The target is a serine hydrolase domain-containing protein from Orbiliaceae, or possibly one domain of it.

Target sequence: MFSDDDEYLAYYDPYNAQSMLTALHQLEKYIEEEGPFDGFLGFSHGCALTSTLLLGRASEKSRVPWQNPFKCAIFLAAGGPLDWEALHNNKLIWLDKSYNRSMINIPTAHIWAMNDKWGPSMSAVLEQICAPQARHGIVHNEGHTVPGRRSPEVLRGAIKAIRRTLQEVDTIAS

Starting nanobody, the binder (numbered sequentially along the chain): QVQLVESGGGLVQPGRSLRLSCAASGYSVIYYATAWYRQAPGKQRELVASIYSTGFTDYADSVKGRFTISRDNGKNTVYLQMNSLKPEDTAVYYCNVRSSNYWGQGTQVTVSS

The two are predicted to dock like this:
């Protein structure tokens, strides 16, 4: 176990555009071959990849059936989306709060911390680009983690946000 | 509305080349995977090549090294360069938005002496 999470990457280097493109390709191929899915559950960099894909598809004026490969998404300690056009030019540009060109419109849950050492601004940006009437969330103080070990209140809030998100998917079937 | 228009098919002798075009509208080739499929008479439609939104490509084993899928993002058009054609490549070739019901009308490729 390393003492600094900033240097710890499992399958790809989030500071390398080609590594991110390869990971995104693998995700796209998986969705095309195995999807569609009922939901997405992700942590940290997995959220960055998925949100980048979802935003790219949301920017189309006409829709294809798989524009939203997930009926809902749960984002834990999320990394934020990348600029899709920059990524096509092998450049990593993370979206910031000025982004307003498209929106993720499926039910979403957002669980993140203001004291996340990877930067809470990315989680905030991702939440901002999700439809406000369909998003649920909690902001906590337990760092870059799945929260609730130190506070029953935080755990209850996270579970509530997740349940609200799942319930909105269930009402679609009726 | 999504439309896919294939062109470039024809009759050619074995060993020759053809280049197919798929002019796409109603979606952008940089946001969705586009693929070429083919269907020979009496056979099921099979995947030939894909180009993903990221620009990465995949090929069926039967065409690797002979066929190349590519795109022109400015023209929103996907191409299939087919080299070293064989009689077994004879089929109607279809362009498709991957994992969708959006298909072109197809273009006939016939490889015969």
């Amino acid at each position: 176990m390393f003492s600094d999470d900033d240097e710890y990457l499992a399958y790809y280097d989030p500071y390398n555009a080609q590594s991110m493109l390869t990971a995104l390709h693998q995700l796209e191929k998986y969705i095309e071959e195995e999807g569609p899915f009922d939901g997405f559950l992700g942590f940290s960099h997995g959220c960055a990849l998925t949100s980048t894909l979802l935003l790219g598809r949301a920017s189309e004026k006409s829709r294809v059936p798989w524009q939203n490969p997930f009926k809902c998404a749960i984002f834990l300690a999320a990394g934020g989306p990348l600029d899709w056009e920059a990524l096509h030019n092998n450049k990593l540009i993370w979206l910031d709060k000025s982004y307003n060109r498209s929106m993720i419109n499926i039910p979403t849950a957002h669980i993140w911390a203001m004291n996340d050492k990877w930067g809470p601004s990315m989680s905030a940006v991702l939440e901002q680009i999700c439809a406000p009437q369909a998003r649920h969330g909690i902001v906590h103080n337990e760092g870059h983690t799945v929260p609730g070990r130190r506070s029953p209140e935080v755990l209850r809030g996270a579970i509530k946000a997740i349940r609200r998100t799942l319930q909105e998917v269930d009402t679609i079937a009726s | 509305q999504v439309q896919l228009v294939e062109s470039g098919g024809g009759l050619v002798q074995p060993g020759r080349s053809l280049r197919l075009s798929c002019a796409a509208s109603g979606y952008s080739v940089i946001y969705y995977a586009t693929a070429w499929y083919r269907q020979a008479p009496g056979k099921q439609r099979e995947l030939v090549a894909s180009i993903y939104s990221t620009g990465f490509t995949d090929y069926a084993d039967s065409v690797k090294g002979r066929f190349t899928i590519s795109r022109d993002n400015g023209k929103n058009t996907v191409y299939l360069q087919m080299n070293s054609l064989k009689p077994e490549d004879t089929a109607v070739y279809y362009c498709n938005v991957r994992s969708s019901n959006y298909w072109g009308q197809g273009t006939q490729v016939t490889v015969s002496s």

All structures and outcomes described here were computed, and none has been tested by experiment.

## Design 1: Y52F

The mutation Y52F in CDR2 reduced predicted binding relative to the starting design. The binder's Tyr52 had rested against His25, Glu28 and Lys29 on a target helix, whereas the variant could not be placed with confidence. Phenylalanine lacks only the hydroxyl, which may suit these polar neighbors, although no modelled hydrogen bond explained the loss.

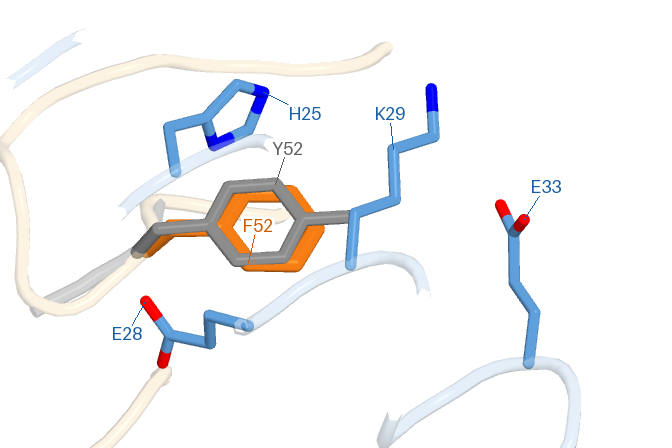
Y52F beside target His25, Glu28, Lys29 and Glu33, with the old side chain gray, the new one orange and target residues blue. Throughout, dashed lines are the polar contacts of just the one model drawn; the text counts only contacts that most of the models share.

## Design 2: Y52R

With Y52R, the nanobody was predicted to bind worse than the starting design, and no reliable pose emerged. Arginine could in principle have paired with the target's Glu28, but it also brought positive charge toward Lys29 and gave up the flat ring that had lain against the helix.

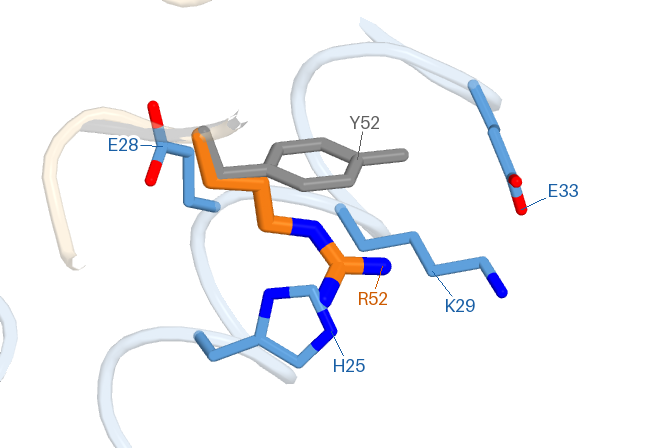
Y52R laid onto the earlier design's pose, near target His25, Glu28, Lys29 and Glu33.

## Design 3: Y102H

Predicted affinity rose with Y102H in CDR3, and this design became the running best. The binder's Tyr102 had packed against Val64 and Pro65 in a target loop, while the smaller histidine only grazed Pro65. Lost contact does not itself explain a gain, but it suggested that a large ring was unnecessary here.

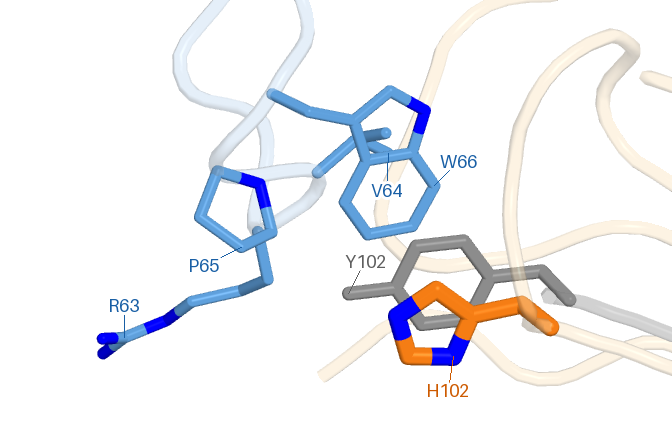
Y102H beside target Arg63, Val64, Pro65 and Trp66.

## Design 4: A33R and Y52F

Combining A33R in CDR1 with Y52F was disfavored by the calculation. In the running best, the binder's Ala33 and Tyr52 both touched the target's Glu32, and Tyr52 retained its other helix contacts. The variant had no dependable pose, and the paired mutations left arginine's own effect unclear.

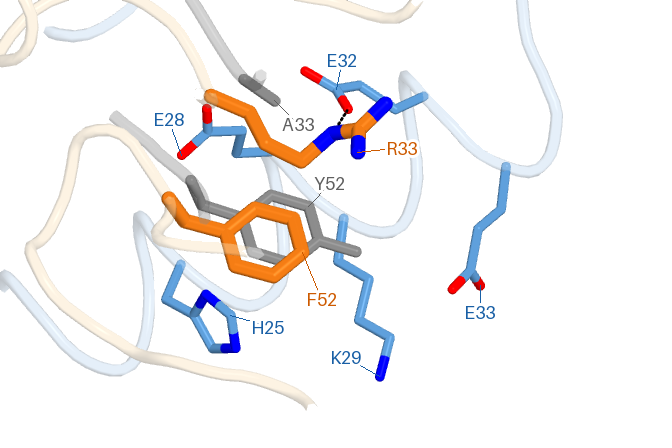
Y52F and A33R near target His25, Glu28, Lys29, Glu32 and Glu33.

## Design 5: Y52F with His102

Made alone on the running best, Y52F was expected to reduce affinity. The tyrosine's packing on the target's His25, Glu28, Lys29 and Glu32 gave way to an uncertain placement. Removing the hydroxyl was therefore enough to account for the previous result without invoking A33R.

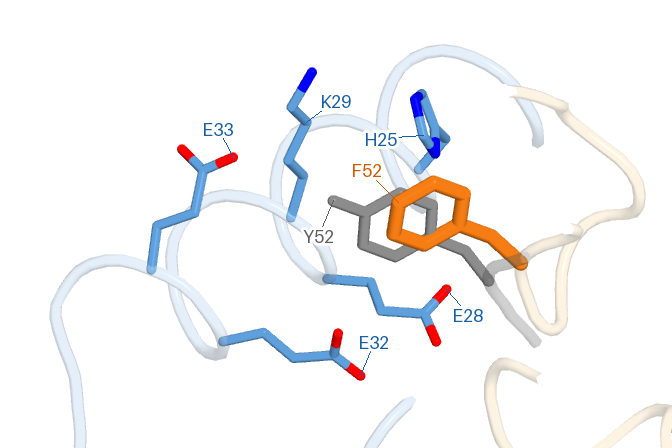
Y52F near target His25, Glu28, Lys29, Glu32 and Glu33.

## Design 6: I30V and Y32W

The CDR1 mutations I30V and Y32W left predicted binding essentially unchanged and were not kept. The binder's Ile30 had made a backbone hydrogen bond to the target's Trp84, which valine merely brushed. At position 32, tryptophan preserved packing on the target's Arg57 but exchanged Glu60 for Val64. Either both mutations were tolerated or their effects offset each other.

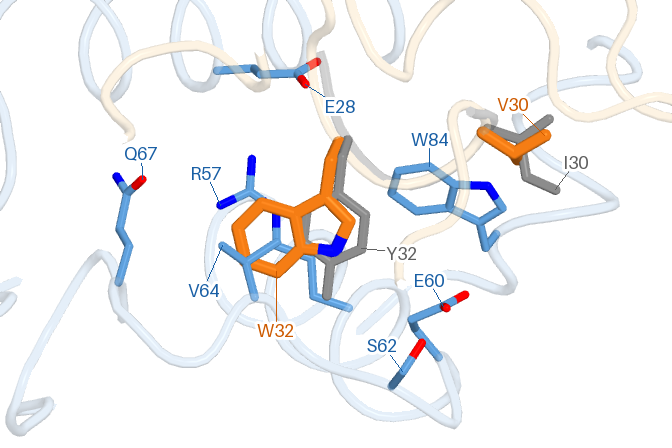
Y32W and I30V among target Glu28, Arg57, Glu60, Ser62, Val64, Gln67 and Trp84.

## Design 7: Y52E

Y52E caused a large fall in predicted affinity, and the model found no convincing pose. Glutamate removed the ring and placed negative charge where tyrosine had touched the target's Glu28 and Glu32. Repulsion may have outweighed any attraction to Lys29.

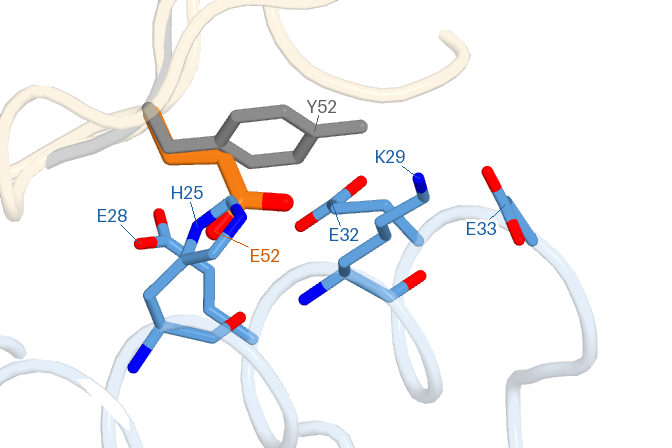
Y52E laid onto the earlier design's pose, near target His25, Glu28, Lys29, Glu32 and Glu33.

## Design 8: Y27K

The calculation strongly disfavored Y27K in CDR1. The binder's Tyr27 had only skimmed the target's Glu60, Ser62 and Val64, yet the lysine variant could not be positioned reliably. Such light contacts did not explain the loss, and the ring may instead have supported the shape of CDR1.

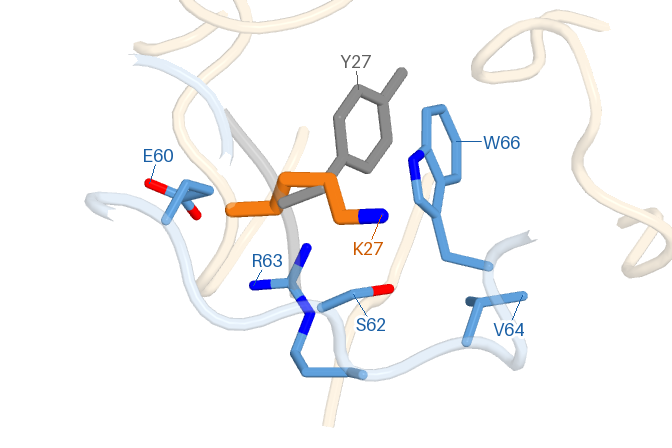
Y27K near target Glu60, Ser62, Arg63, Val64 and Trp66.

## Design 9: F56P

F56P in CDR2 was predicted to bind much worse than the running best. The binder's Phe56 had covered Leu21, Thr22 and His25 on the target helix; with proline, the binding arrangement was uncertain. Losing this broad nonpolar contact was a plausible cause, as was proline's restriction of the backbone.

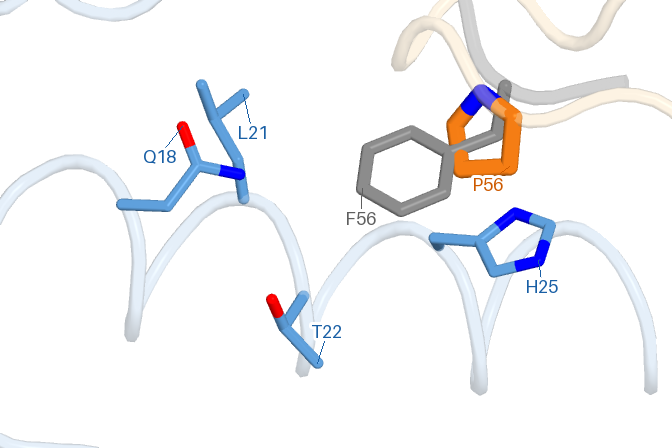
F56P near target Gln18, Leu21, Thr22 and His25.

## Design 10: Y32F and H102N

Together, Y32F and H102N improved predicted binding, and both were carried forward in a new running best. The binder's Tyr32 had packed on the target's Arg57 and Glu60. Phenylalanine kept these and also reached Val64, Trp66 and Gln67, perhaps because a ring without a hydroxyl settled more easily against this partly nonpolar loop. Asn102 lost histidine's faint touch on the target's Pro65 and made no steady contact. Neither mutation was tested alone, so the gain belonged to the pair.

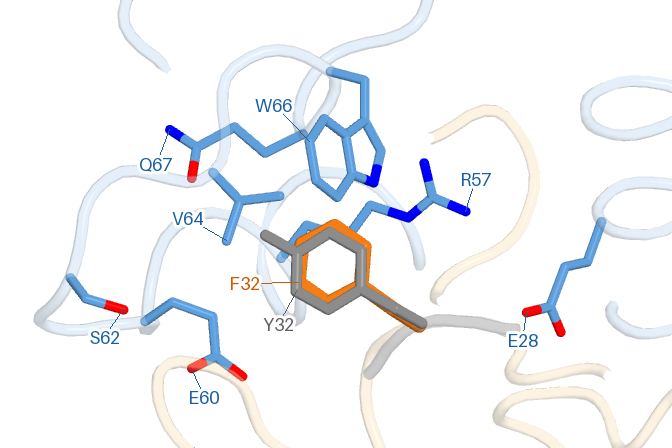
Y32F among target Glu28, Arg57, Glu60, Ser62, Val64, Trp66 and Gln67.

## Design 11: A33R

A33R alone made no appreciable difference to predicted affinity and was not retained. Arginine turned alanine's packing on the target's Glu32 into a salt bridge, and the binder gained contacts through Val2 and Ile30. However, its Ser28 lost a backbone hydrogen bond to the target's Glu60, while Tyr52 and Ser53 lost packing on Glu32 and Trp84, respectively. These losses may have cancelled the benefit of the new charge pair.

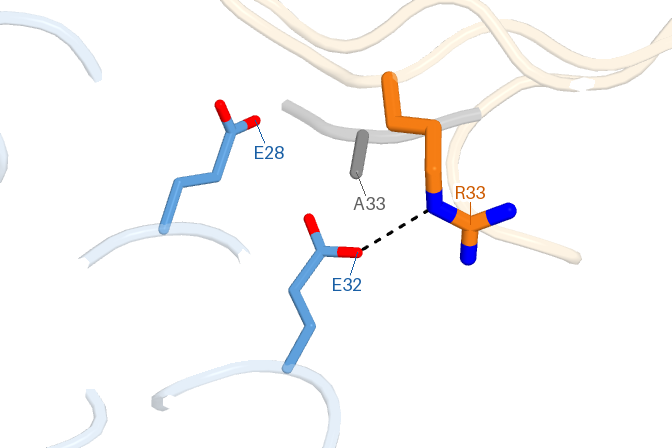
A33R beside target Glu28 and Glu32.

## Design 12: S28Y and F56Q

Predicted affinity fell sharply with S28Y in CDR1 and F56Q in CDR2, and no trustworthy pose was obtained. The binder's Ser28 had bonded through its backbone to the target's Glu60, an arrangement that bulky tyrosine might have crowded. Glutamine replaced the ring covering the target's Leu21, Thr22 and His25 with a polar group. Either mutation could have been responsible.

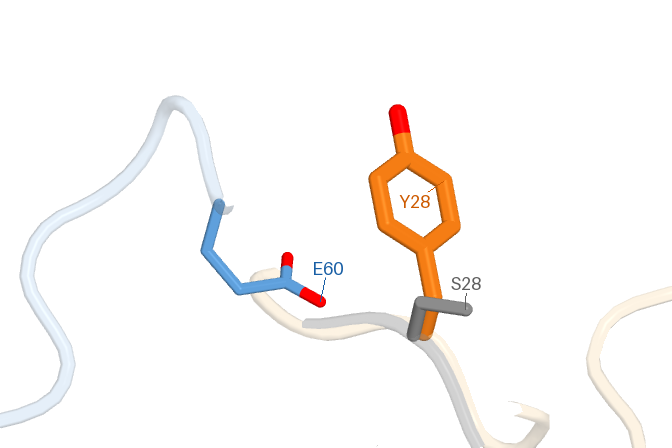
S28Y laid onto the earlier design's pose, near target Glu60.

## Design 13: I30R

I30R was expected to enhance affinity greatly, and it became the running best. Where isoleucine had offered a backbone hydrogen bond to the target's Trp84, arginine packed on that ring and formed a salt bridge with Glu85. Its long, charged side chain seemed well matched to an aromatic residue beside an acidic one.

Elsewhere, the binder's Tyr27 gained packing on the target's Trp66, and Ser28 and Thr54 gained hydrogen bonds to Glu60 and His25, respectively. The binder's Tyr31 lost contact with Gly56, and Ser53 lost its packing on Trp84.

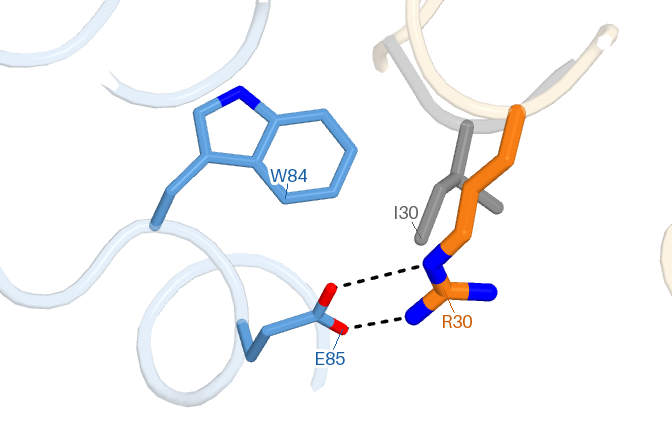
I30R beside target Trp84 and Glu85.

## Design 14: A33S and T54P

Predicted binding was greatly reduced by A33S with T54P, and the pose became uncertain. The binder's Ala33 had touched the target's Glu32, while Thr54 in CDR2 had packed on Leu21, Leu24 and His25 and hydrogen-bonded to His25. Proline removed the hydroxyl and may have distorted the loop, but its effect could not be separated from serine's.

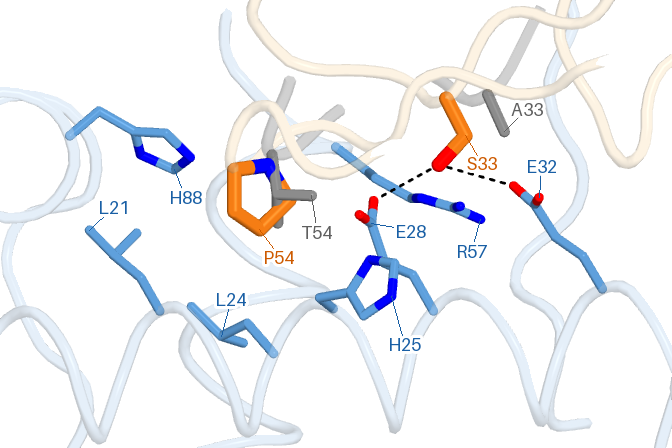
T54P and A33S near target Leu21, Leu24, His25, Glu28, Glu32, Arg57 and His88.

## Design 15: Y31R and F32I

The CDR1 pair Y31R and F32I was strongly disfavored by the calculation. The binder's Tyr31 had packed on the target's Ser59, Glu60 and Trp84. Arginine kept Trp84, hydrogen-bonded to the Gly56 backbone and formed a salt bridge with Glu85. Isoleucine, however, retained only Trp66 from phenylalanine's broad footprint. The binder's Arg98 gained packing on the target's Glu33, while Ser99 lost its hydrogen bond to Glu32. The new polar contacts apparently could not replace the packing of the rings, though neither mutation was isolated.

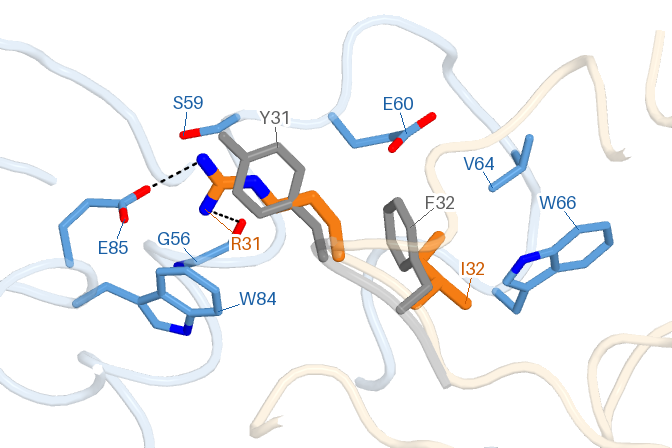
Y31R and F32I among target Gly56, Ser59, Glu60, Val64, Trp66, Trp84 and Glu85.

## What the predictions favor

Design 13 was the best overall, carrying I30R, Y32F and Y102N relative to the start. It had a confidently modelled interface and was predicted to bind far better than the starting nanobody.

Final sequence: QVQLVESGGGLVQPGRSLRLSCAASGYSVRYFATAWYRQAPGKQRELVASIYSTGFTDYADSVKGRFTISRDNGKNTVYLQMNSLKPEDTAVYYCNVRSSNNWGQGTQVTVSS

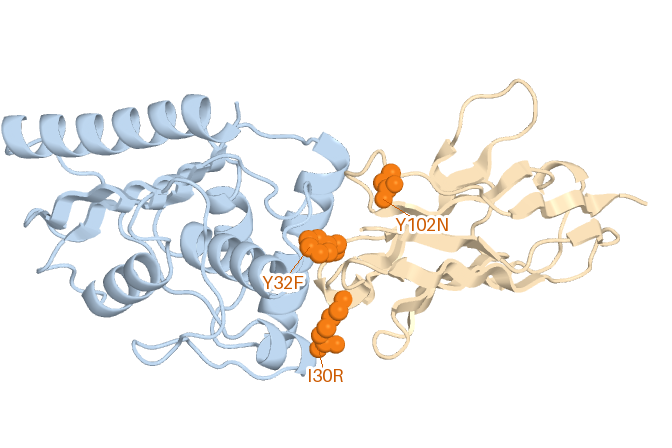
The final complex, with the target pale blue, the binder pale orange and side chains that differ from the start as orange spheres.

In CDR1, the predictions favored arginine at position 30, reaching the target's Trp84 and Glu85. They also supported rings at 27, 31 and 32, with Phe32 spanning the target's Arg57, Glu60, Val64, Trp66 and Gln67, and a small hydrogen-bonding residue at 28. The evidence for 28, 31 and 32 came from paired mutations.

In CDR2, they favored tyrosine specifically at 52 and a ring at 56 against the target helix bearing Leu21 and His25. Ser53, Thr54 and Asp58 supplied polar contacts to the target's Glu28, His25 and Lys29, respectively. In CDR3, Ser99 bonded to the target's Glu32 and Ser100 packed on Trp66, while position 102 needed no steady contact.

The calculation disfavored replacing Tyr52 or Tyr27, and every design that put proline in CDR2 or removed the rings at 31 and 32 or at 56. An added salt bridge improved predicted binding only where most of the surrounding packing survived, and even then not invariably.